# Fitting a nanobody to an archaeal ribonuclease P protein

The surface this nanobody covers is mostly helical, with hydrophobic side chains in the middle, charged ones around them, and a loop and strand along one edge. It belongs to ribonuclease P protein component 2 from a Nanoarchaeota archaeon.

Target sequence: MKPVIPSLREKKRYLVFEIKSNTSFKQQSAEKAVTEEILKFIGTLGYSKAGVIFLKDNYKNNKGILRVGNKHVDEIKMALGLIKQIEKKNVQVNTIYVSGILNKAKKYLKED

Starting nanobody: EVQLVESGGGLVQAGGSLRLSCVASGITLRNSANAWYRQPPGNERDWVATIQEDRTGYADSVKGRFTVSRDNAKNTLYLQMNSLEPEDTATYYCWDYKAEIWGQGTLVTVSS

The predicted pose of the binder on its target:
Amino acid sequence: MKPVIPSLREKKRYLVFEIKSNTSFKQQSAEKAVTEEILKFIGTLGYSKAGVIFLKDNYKNNKGILRVGNKHVDEIKMALGLIKQIEKKNVQVNTIYVSGILNKAKKYLKED
Amino acid sequence: EVQLVESGGGLVQAGGSLRLSCVASGITLRNSANAWYRQPPGNERDWVATIQEDRTGYADSVKGRFTVSRDNAKNTLYLQMNSLEPEDTATYYCWDYKAEIWGQGTLVTVSS
């Protein structure tokens, strides 16, 4: 009888978002706005199931990275698209890259 | 049985317009968030537009050209696409968040 192989964990994706605005926002403000909107959209249980983690050390140039479960990327893209304001300033939040590899996602934090 | 059926795709010249429809059966669209996604040839599916109650959101690439709407009496989601560009060529999918279902897609081809 062969030993039982542990189930693979749900694959994770790193979603790079960009906040388009005339204003640069501090990491804490961006994190608050992003996480509150996702929570409003999918609720507390959905938030936990999606495995959303804001990568606090990977925020630069109004761009950040969310780690999410691979089956939940589409719903997170949708939730981000509903963000209209941060600190009462108009914004557009775009998903600019998605990868299973963090180091690839980090490259999109650079200003162009 | 639960399904979403997209229609209205086709071949259109750049600058043209199309209106996509997504008819739902077995679920009630207004009880959920509904979205349009698109998958360009050889690329990943990407978010286009969302409607949830009174809120709408659009990807930056389509803002001002596309309008999402919903007719709750007909249980139908619409995407009005104006000023179409060759880059809008894709298979367009309707999605219902609560039921977690996709339609089969409708192909839009924009020629130069």

Every structure and binding effect here is a computational prediction rather than a laboratory measurement. Residues are numbered sequentially along each chain, without an antibody numbering scheme. Each design is made from and compared with the template, the best design up to that point, and every edit is in the binder.

## The hydrophobic middle: the target's Phe41, Met78 and Leu82

We begin with Thr50 to Lys in CDR2, where the threonine rests against the target's Met78 and Leu82. Predicted affinity falls sharply. The model cannot place this binder reliably, probably because a long, charged side chain fits poorly against that hydrophobic pair.

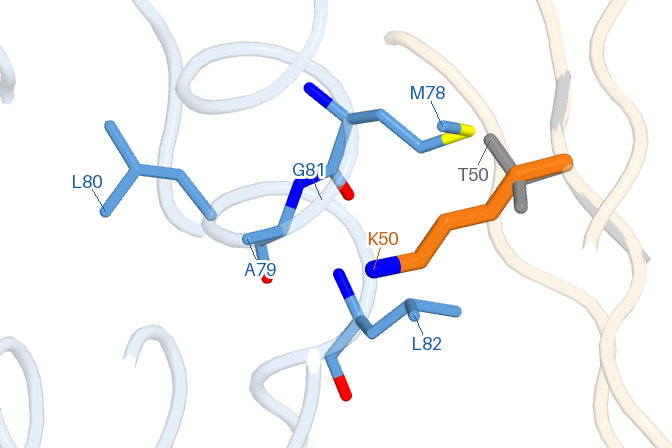
Thr50 to Lys, overlaid on the template's pose near the target's Met78 and Leu82, with the old side chain gray, the new one orange and target residues blue. Throughout, dashed lines are the polar contacts of just the one model drawn; only those that persist from model to model count as bonds in the text.

In CDR3, Tyr97 lies against the target's Phe41, Ile42 and Glu75. Editing Tyr97 to Asp brings a large predicted loss. No dependable binding position emerges. Aspartate likely covers too little of the hydrophobic surface while bringing negative charge near Glu75.

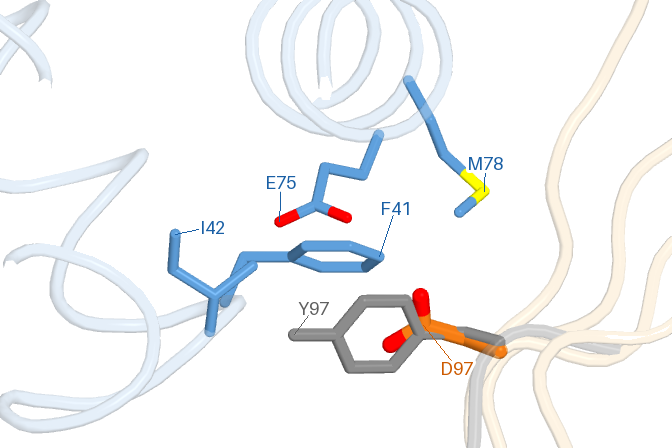
Tyr97 to Asp, overlaid on the template's pose beside the target's Phe41, Ile42 and Glu75.

Tyr97 to His puts a different ring next to the same target residues. This design scores far below the template in the prediction, and its placement is uncertain. Histidine may be too short and polar to span Phe41 and Glu75 as tyrosine does.

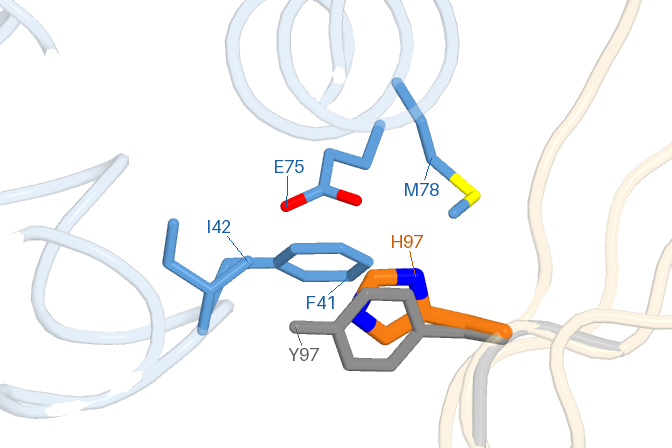
Tyr97 to His, overlaid on the template's pose beside the target's Phe41, Ile42 and Glu75.

The next design combines Thr50 to His, Thr56 to Ser and Tyr97 to Leu. Thr50 and Tyr97 hold the contacts above, while the backbone of Thr56, in CDR2, hydrogen-bonds to the target's Lys84. Predicted affinity is much lower. With no trustworthy complex to inspect, the blame cannot be divided among the edits.

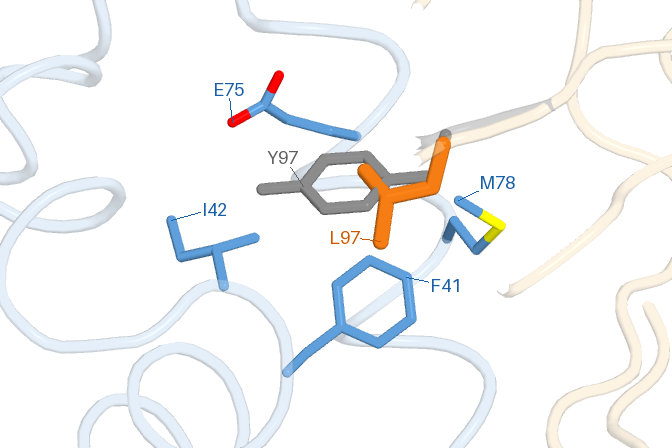
Tyr97 to Leu, overlaid on the template's pose near the target's Phe41, Ile42 and Glu75.

## The charged rim: the target's Lys84 and Glu37

Thr56 to Ala, made alone, trims the residue whose backbone bonds to the target's Lys84. The design comes out far behind in the prediction, with no settled binding mode. The contacts do not explain this, since alanine has the same backbone groups.

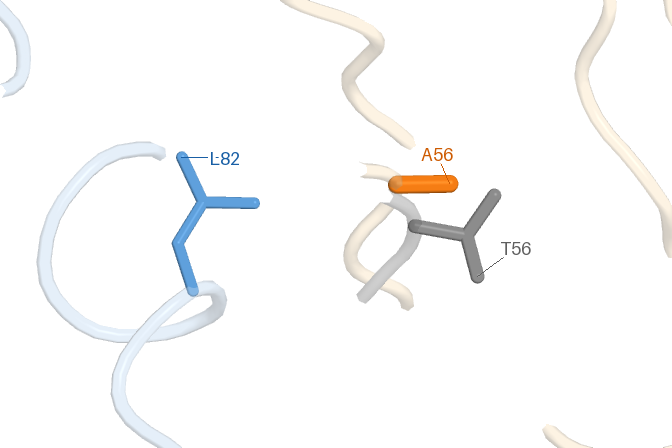
Thr56 to Ala, with the target's Leu82.

Gln52 to His and Glu53 to Asp, both in CDR2, now come together with Tyr97 to Arg. Gln52 and Tyr97 both lean on the target's Phe41, while Glu53 has no lasting contact. The result is a heavy predicted loss.

The binder shifts: His52 only grazes the target's Phe41 and Leu82, Asp53 stays free, and the binder's Asp60 leaves the target's Gln92. Arg97 keeps Phe41 and forms a salt bridge with the target's Glu37. The shift may cost more than the bridge returns, though no single edit can be held responsible.

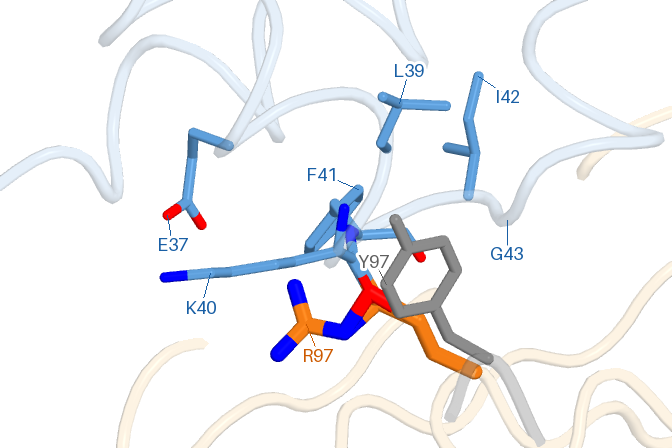
Tyr97 to Arg, with the old binder overlaid on the new pose, near the target's Glu37, Phe41 and Ile42.

Thr56 to Asp returns to the backbone bond with the target's Lys84. Predicted affinity is essentially unchanged, so the template stays. Asp56 keeps that bond and adds a salt bridge to the same lysine. Such a pair may earn little if both charges are already comfortable in water.

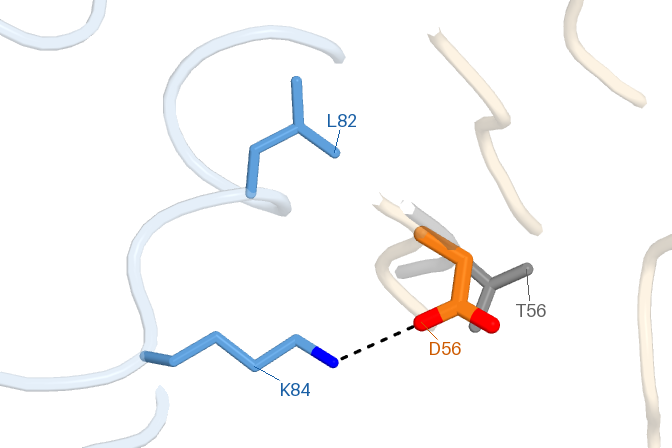
Thr56 to Asp, with the target's Leu82 and Lys84.

Next come Thr50 to Arg, Arg55 to Pro and Tyr97 to Ile. Thr50 and Tyr97 sit on the hydrophobic middle, and Arg55 in CDR2 pairs with the target's Glu37 while lying against Leu82. Predicted affinity falls steeply, and the model finds no convincing arrangement. Crowding at position 50, the lost salt bridge and shorter reach at 97 could each contribute.

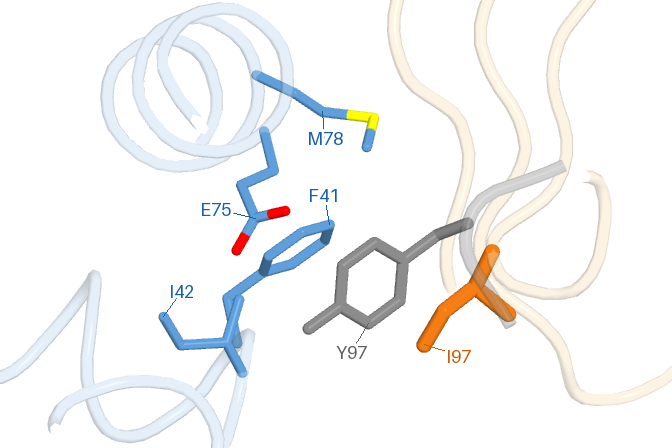
Tyr97 to Ile, overlaid on the template's pose near the target's Phe41, Ile42 and Glu75.

## CDR2 along the target's Phe41 and Leu82

Gln52 to Lys changes a side chain that rests on the target's Phe41. This is a predicted gain, and the design becomes the template. Lys52 still lies on Phe41, and the binder's Arg55 gains a hydrogen bond to the backbone of the target's Leu82. Lysine's hydrocarbon stem may suit the ring and let the loop settle more closely.

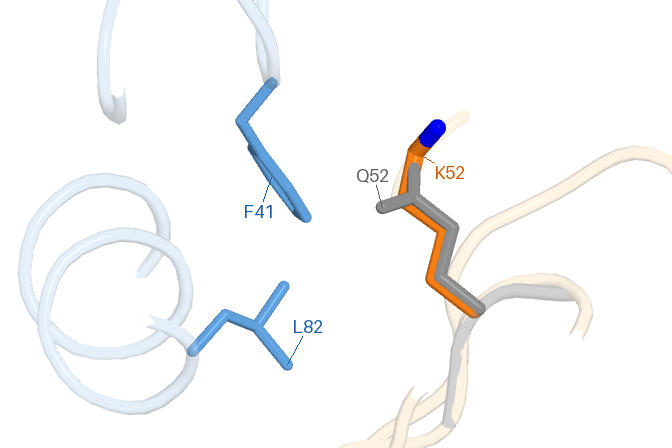
Gln52 to Lys, with the target's Phe41 and Leu82.

With Lys52 in place, Thr56 to Asp is tried again at the backbone contact with the target's Lys84. The prediction puts it about level with the template, and the edit is not kept. The backbone bond survives and the salt bridge reappears, again apparently worth little.

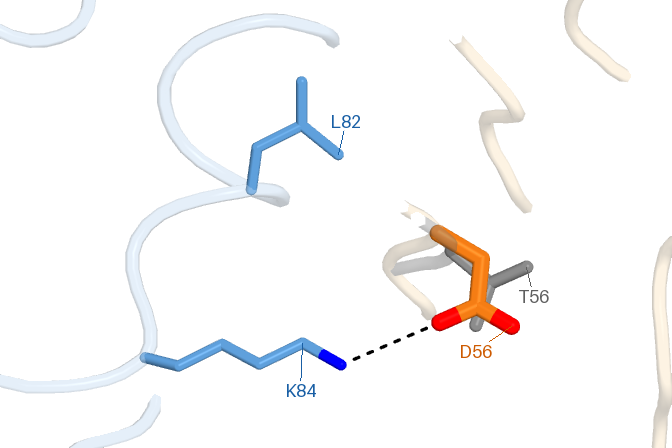
Thr56 to Asp, beside the target's Leu82 and Lys84.

Gly57 to Ala adds a methyl group where CDR2 just brushes the target's Gly81 and Leu82. Predicted affinity is far lower. The binder's position becomes uncertain, perhaps because this template cannot accommodate the methyl or needs glycine's flexibility.

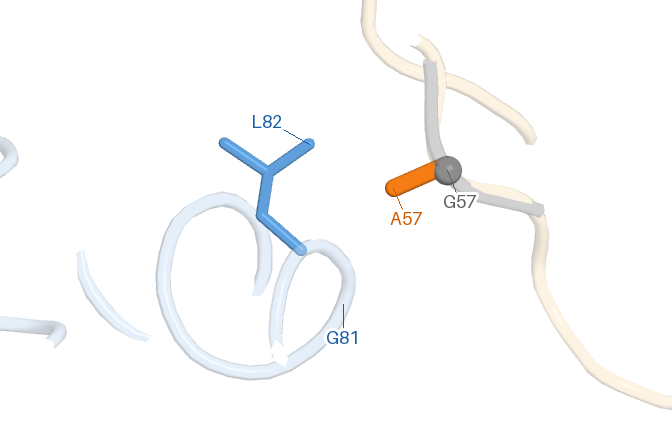
Gly57 to Ala, overlaid on the template's pose near the target's Gly81 and Leu82.

Another design joins Arg55 to Phe, Tyr58 to Leu and Tyr97 to Ala. Arg55 holds the target's Glu37 and Leu82, the backbone of Tyr58 in CDR2 bonds to the target's Gln92, and Tyr97 covers Phe41, Ile42 and Glu75. It scores well below the template in the prediction, without a credible complex. Losing Arg55's polar bonds and most of the side chain at 97 are both plausible causes.

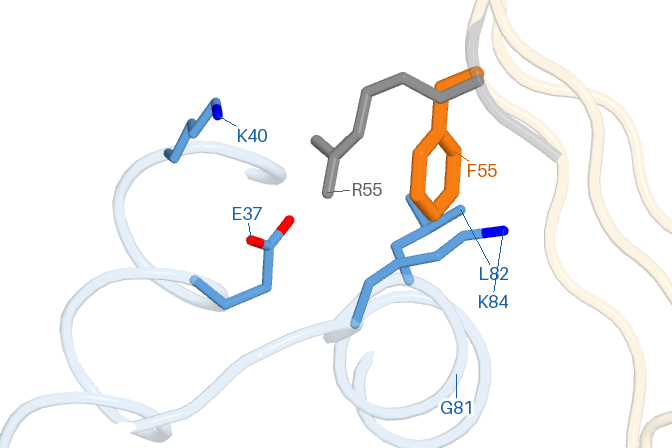
Arg55 to Phe, overlaid on the template's pose near the target's Glu37, Lys40 and Leu82.

Glu53 to Asp, now on its own, shortens a residue with no persistent target contact. Predicted affinity holds about steady, and the template is retained. Asp53 also stays clear of the target, which likely explains the indifference.

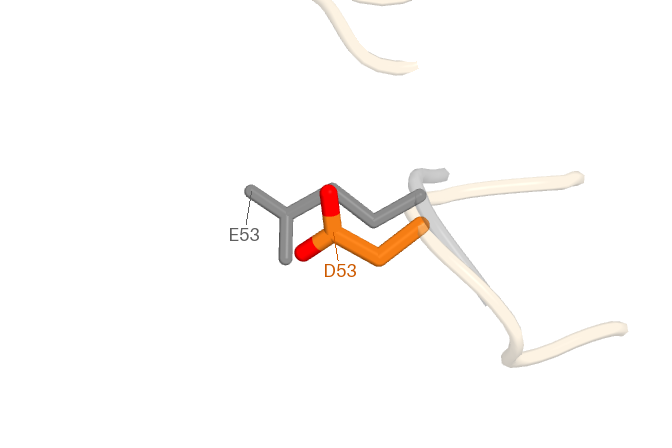
Glu53 to Asp, with no target residue close enough to be drawn.

## Across the site, from the target's Glu75 to Gln92

Arg30 to Ser, Tyr58 to Ser and Tyr97 to Lys arrive together. Arg30 in CDR1 makes no regular contact, Tyr58 has its backbone bond to the target's Gln92, and Tyr97 lies on Phe41, Ile42 and Glu75. The design comes out ahead in the prediction, and all three edits pass into the template.

Neither serine holds on to the target, but Lys97 rests on Phe41 and forms a salt bridge with Glu75. The binder's Lys52 now reaches the target's Leu82, and its Lys63 bonds to Asn94. In exchange, the binder loses Tyr37's bond to the Asp74 backbone, Trp47's contact with Gly81 and Asp60's salt bridge to Lys20. Lysine plausibly spans the same ground as tyrosine while adding a matching charge, but no design isolates its contribution.

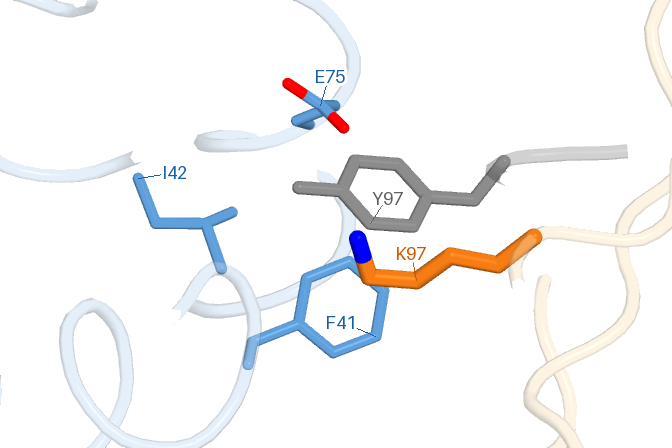
Tyr97 to Lys, with the target's Phe41, Ile42 and Glu75.

Gly57 to Ala is revisited on this template, where the glycine lightly contacts the target's Gly81, Leu82 and Lys84. Predicted affinity rises, and the edit is carried forward. Ala57 nestles against Gly81 and Leu82, and the binder's Arg55 gains contact with Lys84. The same edit was a large predicted loss before, so the intervening edits, perhaps neighboring Ser58, seem to have made room for it.

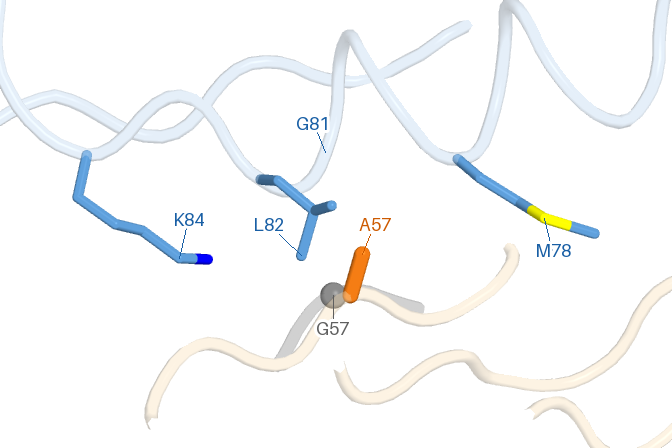
Gly57 to Ala, with the target's Met78, Gly81, Leu82 and Lys84.

Arg55 to Trp replaces a residue that pairs with the target's Glu37, bonds to the Leu82 backbone and lies along Leu82 and Lys84, although it also sits near the like charge of Lys40. A large predicted loss follows, with no reliable placement. Tryptophan cannot supply the salt bridge, and its rigid ring may fit poorly here.

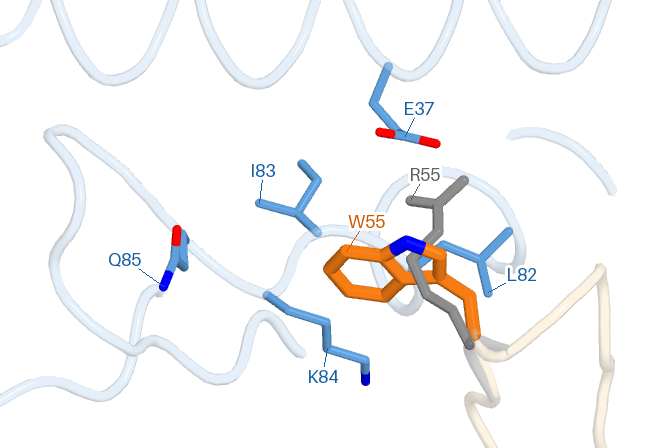
Arg55 to Trp, overlaid on the template's pose near the target's Glu37, Leu82 and Lys84.

## What this surface asks of a binder

The best design overall carries Arg30 to Ser, Gln52 to Lys, Gly57 to Ala, Tyr58 to Ser and Tyr97 to Lys. Its predicted affinity is far higher than the starting nanobody's, and its interface is modelled with confidence.

Final nanobody: EVQLVESGGGLVQAGGSLRLSCVASGITLSNSANAWYRQPPGNERDWVATIKEDRTASADSVKGRFTVSRDNAKNTLYLQMNSLEPEDTATYYCWDKKAEIWGQGTLVTVSS

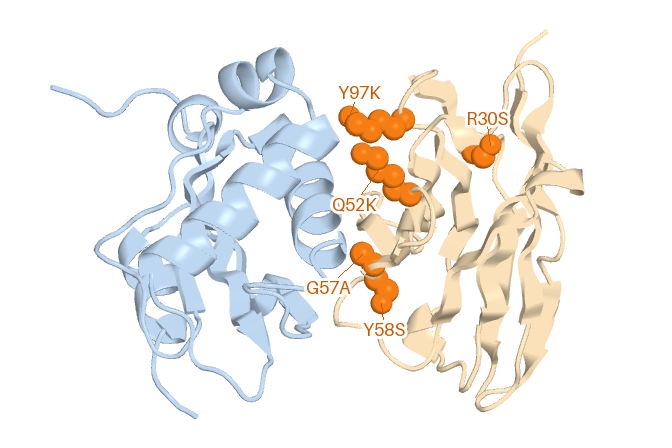
The whole final complex, with the target pale blue, the binder pale orange and side chains that differ from the start as orange spheres.

The predictions favor close cover of the target's Phe41, Met78 and Leu82. The binder's Ala33 meets Phe41, while its aromatic Tyr37, Trp47 and Trp95 surround Met78, though none of these was edited. A compact threonine at position 50 completes that cover.

They also favor long, positive side chains whose stems can lie on hydrophobic surface: the binder's Lys52 on Phe41 and Leu82, Arg55 reaching Glu37, and Lys97, as part of a combination, reaching Glu75. Binder position 56 accepts threonine or aspartate, and 53 either acidic residue. Alanine at 57 is favored only alongside Ser30, Ser58 and Lys97.

The modelled results argue against lysine at binder position 50, tryptophan at 55, alanine at 56, and aspartate or histidine at 97. They also caution against counting on an added salt bridge alone, since the one to the target's Lys84 brings no clear predicted gain.